The binder covered a largely helical surface of an EscE/YscE/SsaE family type III secretion needle protein co-chaperone from Endozoicomonadaceae, where leucines, alanines and valines lay among polar and charged side chains. The starting design was an 88-residue helical minibinder. All structures and effects on binding were computed predictions, and none was measured.

Target sequence: MGKINNQTSQEEIKISELEERLIHDQSSDFRDHLMSQLFDQLIKLKNLRNKGMSPEEYNRIESLILAVSAAGETVSKAWDKHHKKSLQPSI

Starting design: MSEEEKIVELLIDIFIALAGAGGPIEERLKAIKIAIEKVPGDKKEAKKVAKKAYKKAKKYLKKYKNNPKARKIIKNVLKESKKVIKEN

The two are predicted to dock like this:
């Protein structure tokens, strides 16, 4: 009986799996993967800003940079909620 | 399709799926508006992204029956998405 087959791991991350994967993410590998994706996008947005653009487009890119940053905080806090055993409200 | 549209969809997915994350919600509310309103590309693409966001958020409203802060975030996604759908 051959049982080498496992599920292919190259699937897109579905929204329904985001929280569940973070809950089971003891090693922080999934958190770091998400943060890396957000960081790559942040760098791309900052590079667009450096190439010159209309004031309207600049404002849009600046706004998106803020949104990416807020998403990163959300990922970090979600991970902390489930994994930081030593986290204390007082410090 | 476009790289920037993928960014926006990822942001919205994070805000919806992780609406129960701790901490202040004001910046998340602002970021949701930004992500939905400022989708790169034309208005047709903005409408597509908003429709997807609306559908996803509607499903998550039930999940957060007992979490008022999370429900505020989800309702904010619904509101901002509906605005974009109606304007386009």
């Amino acid at each position: 009986m051959g049982k080498i087959n496992n599920q292919t791991s190259q699937e897109e991350i579905k929204i329904s799996e985001l929280e569940e994967r973070l809950i089971h993410d003891q090693s922080s590998d999934f958190r770091d993967h998400l943060m890396s994706q957000l960081f790559d996008q942040l760098i791309k947005l900052k590079n667009l800003r450096n190439k010159g653009m209309s004031p309207e487009e600049y404002n849009r890119i600046e706004s998106l940079i803020l949104a990416v940053s807020a998403a990163g905080e959300t990922v970090s806090k979600a991970w902390d909620k489930h994994h930081k055993k030593s986290l204390q409200p007082s410090i | 399709m476009s790289e920037e549209e993928k960014i926006v969809e990822l942001l919205i997915d994070i805000f919806i799926a992780l609406a129960g994350a701790g901490g202040p919600i004001e910046e998340r509310l602002k970021a949701i508006k930004i992500a939905i309103e400022k989708v790169p590309g034309d208005k047709k693409e903005a409408k597509k992204v908003a429709k997807k966001a609306y559908k996803k958020a509607k499903k998550y409203l039930k999940k957060y029956k007992n979490n008022p802060k999370a429900r505020k975030i989800i309702k904010n996604v619904l509101k901002e998405s509906k605005k974009v759908i109606k304007e386009n």

Edits refer to the binder, and each round was built on and compared with the best design so far, called the working design.

## Round 1

After F15W, V39D, K56W and Y60M, predicted binding deteriorated sharply, leaving no dependable complex. Binder Phe15 had rested on target Ala70 and Ala71, while binder Lys56 and Tyr60 had held target Ile15. Tryptophan may have been too bulky for the alanine patch, and methionine could not replace the tyrosine's hydroxyl bond to the target backbone.

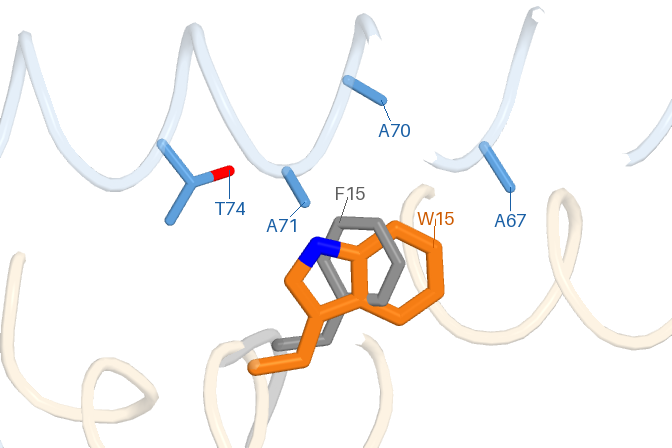
F15W beside target Ala67, Ala70, Ala71 and Thr74, with the old side chain gray, the new one orange and target residues blue. Throughout, dashed lines are the polar contacts of just the one model drawn; the description keeps to bonds found in a majority of the models.

## Round 2

For the L10W, P24N and I34G variant, predicted binding strength grew, and it became the working design. In the binder's first helix, Leu10 had only grazed target Gln37 and Leu38, whereas tryptophan lay against both, plausibly burying more surface. Binder Asn24 merely brushed target Glu73. Binder Gly34 gave up isoleucine's packing with target Ser63, Leu64 and Ala67, but binder Val39 gained a backbone hydrogen bond to target Arg60, perhaps because the second helix could settle closer. No edit could be credited alone.

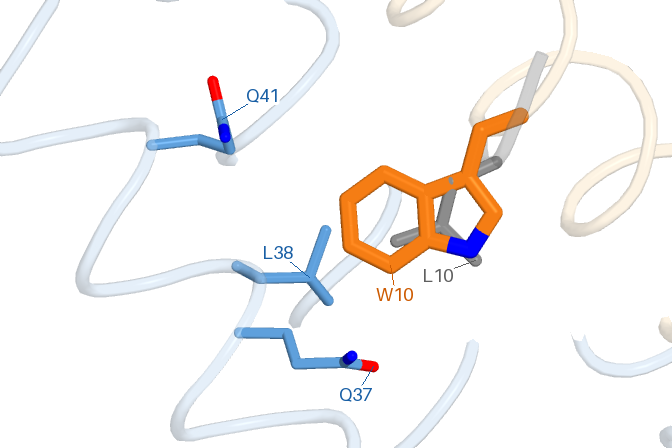
L10W with target Gln37, Leu38 and Gln41.

## Round 3

The predicted effect of F15L, A17V, L18Y and G20A on affinity was severely detrimental, and the binder's placement became uncertain. Binder Leu18 had occupied a pocket lined by target Leu18, Glu19, Leu22, Thr74, Val75 and Ala78, which tyrosine may have overfilled. Alanine might also have strained the loop where binder Gly20 made a backbone hydrogen bond to target Lys81.

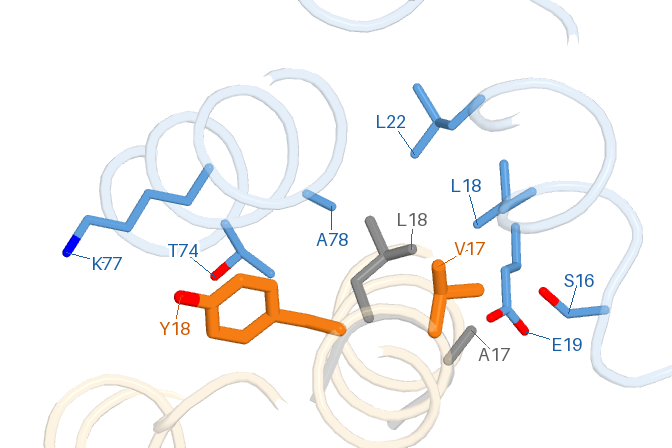
L18Y and A17V near target Leu18, Glu19, Leu22, Thr74 and Ala78.

## Round 4

I14W, G23R and N24R yielded a binder predicted to grip much less firmly, with no reliable bound arrangement. Binder Ile14 had fitted against target Leu18, Ala71 and Thr74, possibly leaving no room for an indole ring. The loop arginines also added positive charge near target Lys77, although target Glu73 might have offset it.

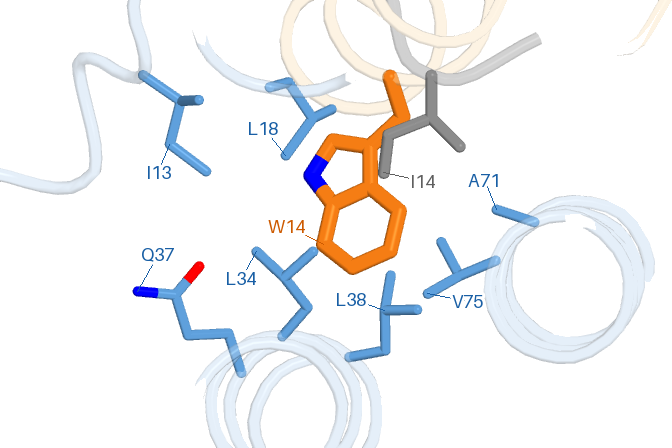
I14W among target Leu18, Leu34, Leu38, Ala71 and Val75.

## Round 5

A variant with A17K, E27N and A31G was expected to come out far behind the working design, and it lacked a credible docked structure. Binder Ala17 had nestled against target Ile15 and Leu18, an awkward place for a long, charged lysine. Glycine removed the methyl group that binder Ala31 had set on target Ala67 and may have loosened the second helix.

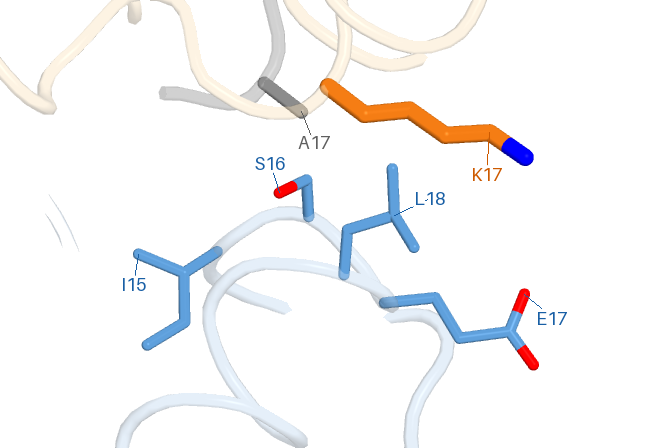
A17K beside target Ile15, Ser16, Glu17 and Leu18.

## Round 6

L18V, Y60D and K63Y were predicted to be strongly destabilizing for binding, and no trustworthy complex emerged. Valine probably reached less deeply into the pocket that binder Leu18 had filled. The third helix also lost the Tyr60 ring that had covered target Ile15 and the Lys63 charge that had paired with target Glu19.

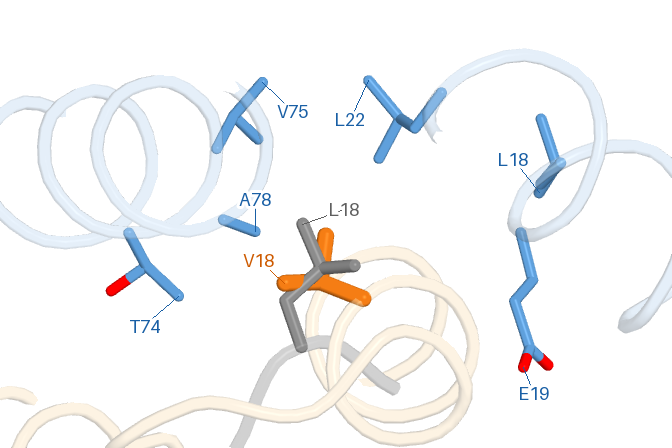
L18V facing target Leu18, Glu19, Leu22, Thr74, Val75 and Ala78.

## Round 7

Modelled binding after A17V, L18R and R28N deteriorated greatly, leaving the binding mode unresolved. Arginine at binder position 18 would have brought a charge into a mostly nonpolar pocket. Asparagine was probably too short to keep the hydrogen bond from binder Arg28 to target Thr74.

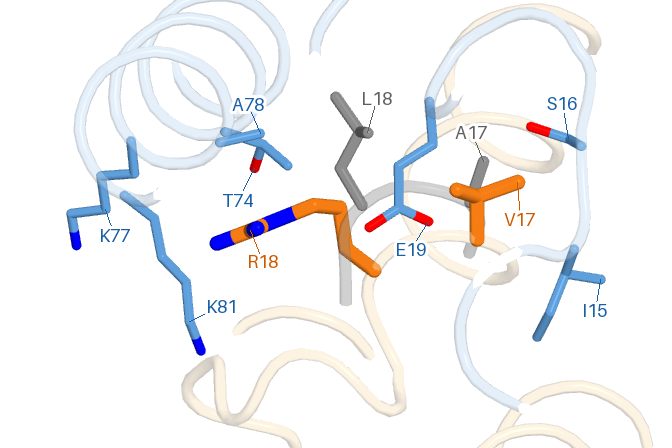
L18R and A17V near target Ile15, Glu19, Thr74, Ala78 and Lys81.

## Round 8

For the A17F, E27L and R28T variant, computed binding strength shrank drastically, and the binder could not be placed with confidence. Phenylalanine may have crowded target Ile15 and Leu18, where alanine had fitted. Leucine removed a negative charge near target Glu73, but any benefit was masked, and threonine probably lacked the reach of binder Arg28.

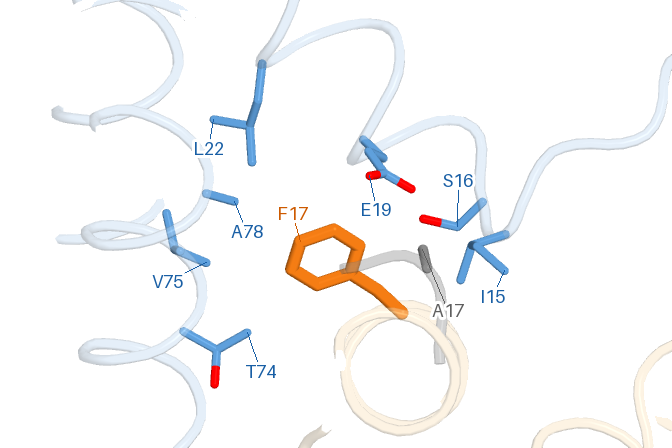
A17F with target Ile15, Ser16, Glu19 and Leu22.

## Round 9

The expected effect of N24P, R28I and P40K on affinity was highly detrimental, with no convincing bound structure. Binder Asn24 and Pro40 had been peripheral, and the starting design had accommodated Pro24. Suspicion therefore fell on isoleucine, whose side chain could not hydrogen-bond to target Thr74, although Lys40 also added a like charge near target Arg60.

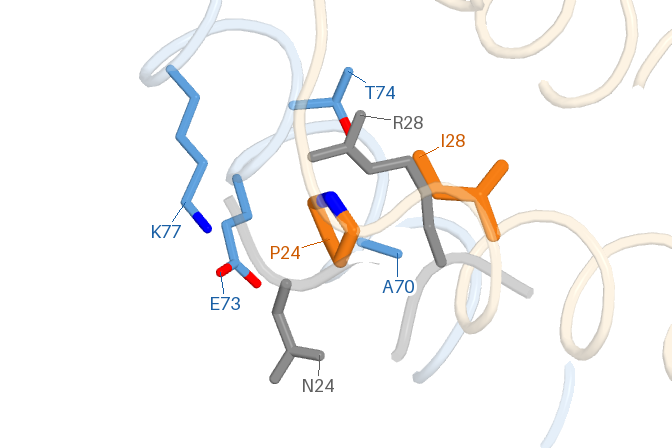
R28I and N24P beside target Ala70, Glu73, Thr74 and Lys77.

## Round 10

W10R, I14L and A17K gave a binder predicted to hold the target far more weakly, in no well-defined orientation. Arginine replaced the aromatic surface that had met target Gln37 and Leu38, and leucine altered the branching at binder position 14. A17K recurred from round 5, again alongside other edits, so its share remained unclear.

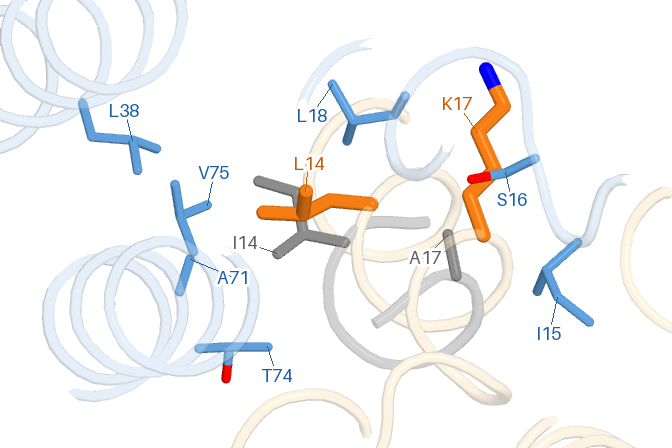
I14L and A17K near target Ile15, Leu18, Leu38, Ala71 and Thr74.

## Round 11

The K38R, P40F and Y60A variant was predicted to fall behind the working design. Binder Arg38 met target Ser63 much as lysine had, and binder Phe40 found no lasting partner. Alanine lost both the packing and the backbone hydrogen bond that Tyr60 had made with target Ile15, which binder Asp13 also released. These losses apparently outweighed a new salt bridge from binder Glu4 to target Arg60.

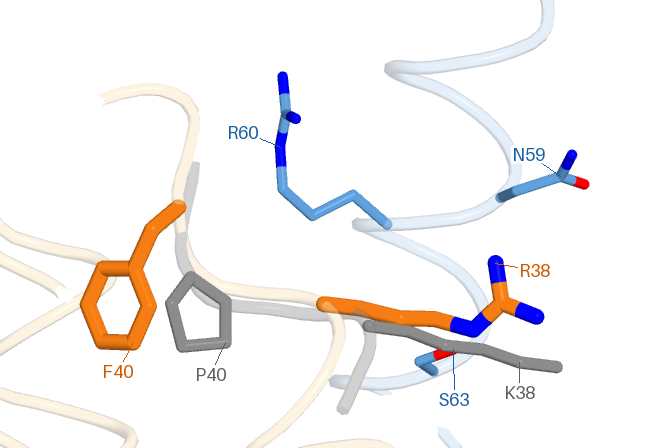
K38R and P40F with target Asn59, Arg60 and Ser63.

## Round 12

I14Y, A21S and K38S were computed to destabilize binding heavily, and no dependable interface remained. As in round 4, a large ring at binder position 14 may have pushed the helices apart. The serines put a hydroxyl where binder Ala21 had touched target Lys77 and Ala78, and shortened the side chain that had reached target Ser63.

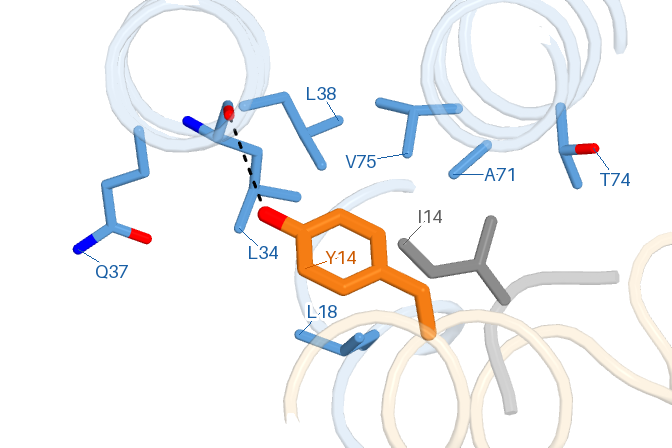
I14Y among target Leu18, Leu34, Leu38, Ala71 and Val75.

## Round 13

Following A17E, G23A, E27A and A35V, predicted binding deteriorated. Binder Glu17 formed hydrogen bonds with target Ser16 and the target Leu18 backbone, and binder Ala23 reached target Thr74, while binder Ala27 and Val35 made only glancing contact. However, binder positions 13, 16 and 17 all let go of target Ile15, suggesting that the new polar bonds did not repay the lost hydrophobic enclosure.

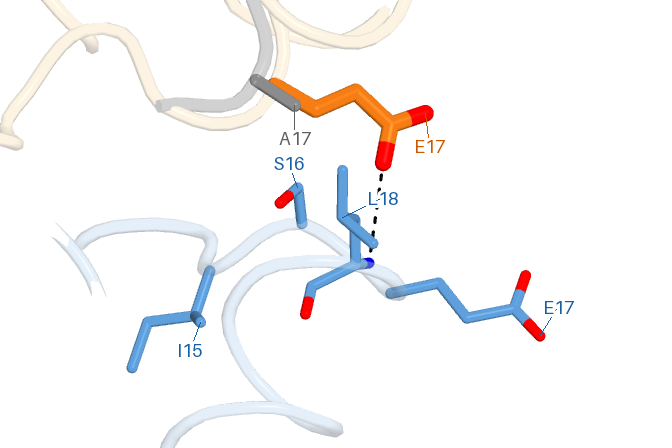
A17E beside target Ile15, Ser16, Glu17 and Leu18.

## Round 14

For the N24P, R28K and G34I variant, expected binding strength dropped steeply. Binder Lys28 still touched target Thr74 but lacked arginine's hydrogen bond. The other edits reversed part of round 2, yet the restored Ile34 engaged only target Ser63, without its original contacts to target Leu64 and Ala67. These modest changes did not fully explain so large a decline.

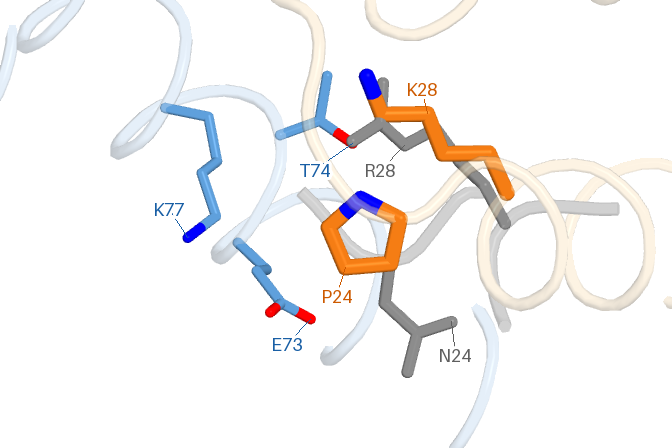
R28K and N24P near target Glu73, Thr74 and Lys77.

## Round 15

The modelled effect of L11A, A17I and G34A on affinity was detrimental. Binder Ala11 kept target Ala67 but no longer reached target Val68, and binder Ile17 kept target Ile15 but lost target Leu18. Binder Ala34 gained packing with target Ser63 while binder Ala31 left target Ala67. A less snug hydrophobic center was a plausible cause.

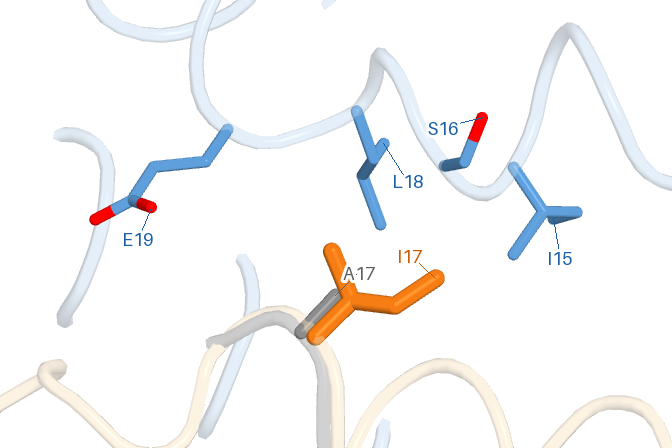
A17I with target Ile15, Ser16, Leu18 and Glu19.

## Round 16

I7L, E27K, G41K and N76K yielded a binder predicted to grip more firmly, and it became the working design. Binder Glu27 had faced the like charge of target Glu73. Lysine instead formed a salt bridge with it, hydrogen-bonded to target Ser69 and laid its aliphatic stem along target Leu66 and Ala70. Binder Leu7 kept target Gln41 and Leu64, binder Lys41 leaned on target Arg60 despite their shared charge, and binder Lys76 had no persistent target partner. The charge reversal was the likeliest contributor, although it was never tested alone.

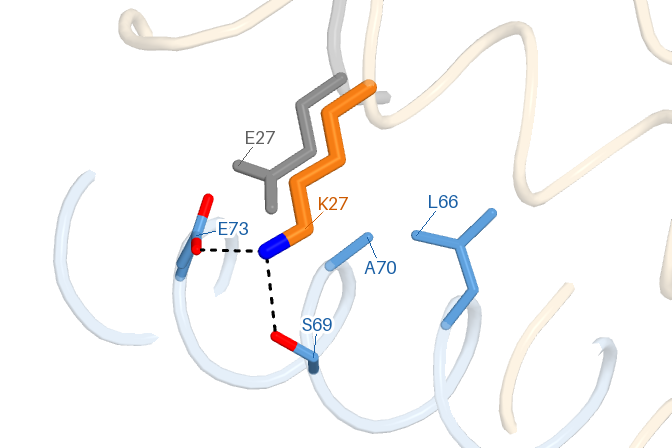
E27K beside target Leu66, Ser69, Ala70 and Glu73.

## The resulting design

The best design overall carried L10W, P24N and I34G from round 2 with I7L, E27K, G41K and N76K from round 16. It was predicted to bind far better than the starting design, with a confidently modelled interface.

Final design: MSEEEKLVEWLIDIFIALAGAGGNIEKRLKAIKGAIEKVPKDKKEAKKVAKKAYKKAKKYLKKYKNNPKARKIIKKVLKESKKVIKEN

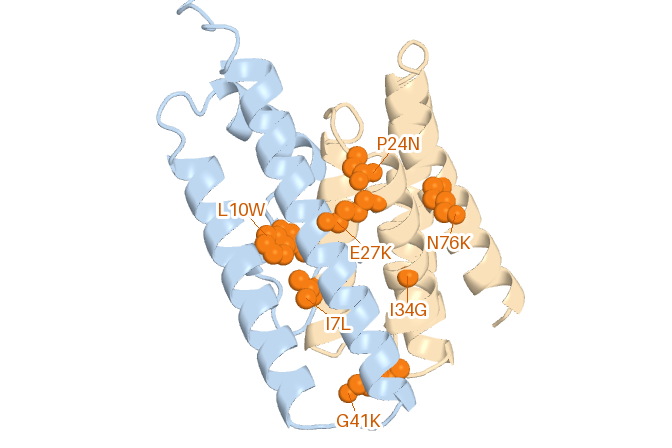
The whole final complex, with the target pale blue, the binder pale orange and side chains that differ from the start as orange spheres.

The predictions favored a closely fitted hydrophobic first helix: binder Leu11 against target Ala67 and Val68, Ile14 and Phe15 around target Ala71, and Leu18 in the pocket by target Leu22 and Val75. Small binder Ala17, together with Ile16 and aromatic Tyr60, suited target Ile15. Added bulk appeared welcome at the edge, where binder Trp10 covered target Gln37 and Leu38.

Around this core, the favored designs had binder Gly20 bonding to target Lys81, Arg28 beside target Thr74 and glycine at position 34. Complementary charges completed the final interface, pairing binder Lys27, Glu3 and Glu4 with target Glu73, Lys44 and Arg60, respectively.

The predictions disfavored large rings at binder position 14, anything larger than alanine at 17, replacement of binder Leu18, Arg28 or Tyr60, and uncovering target Ile15. Because edits always came in groups, these preferences were inferred from recurring patterns.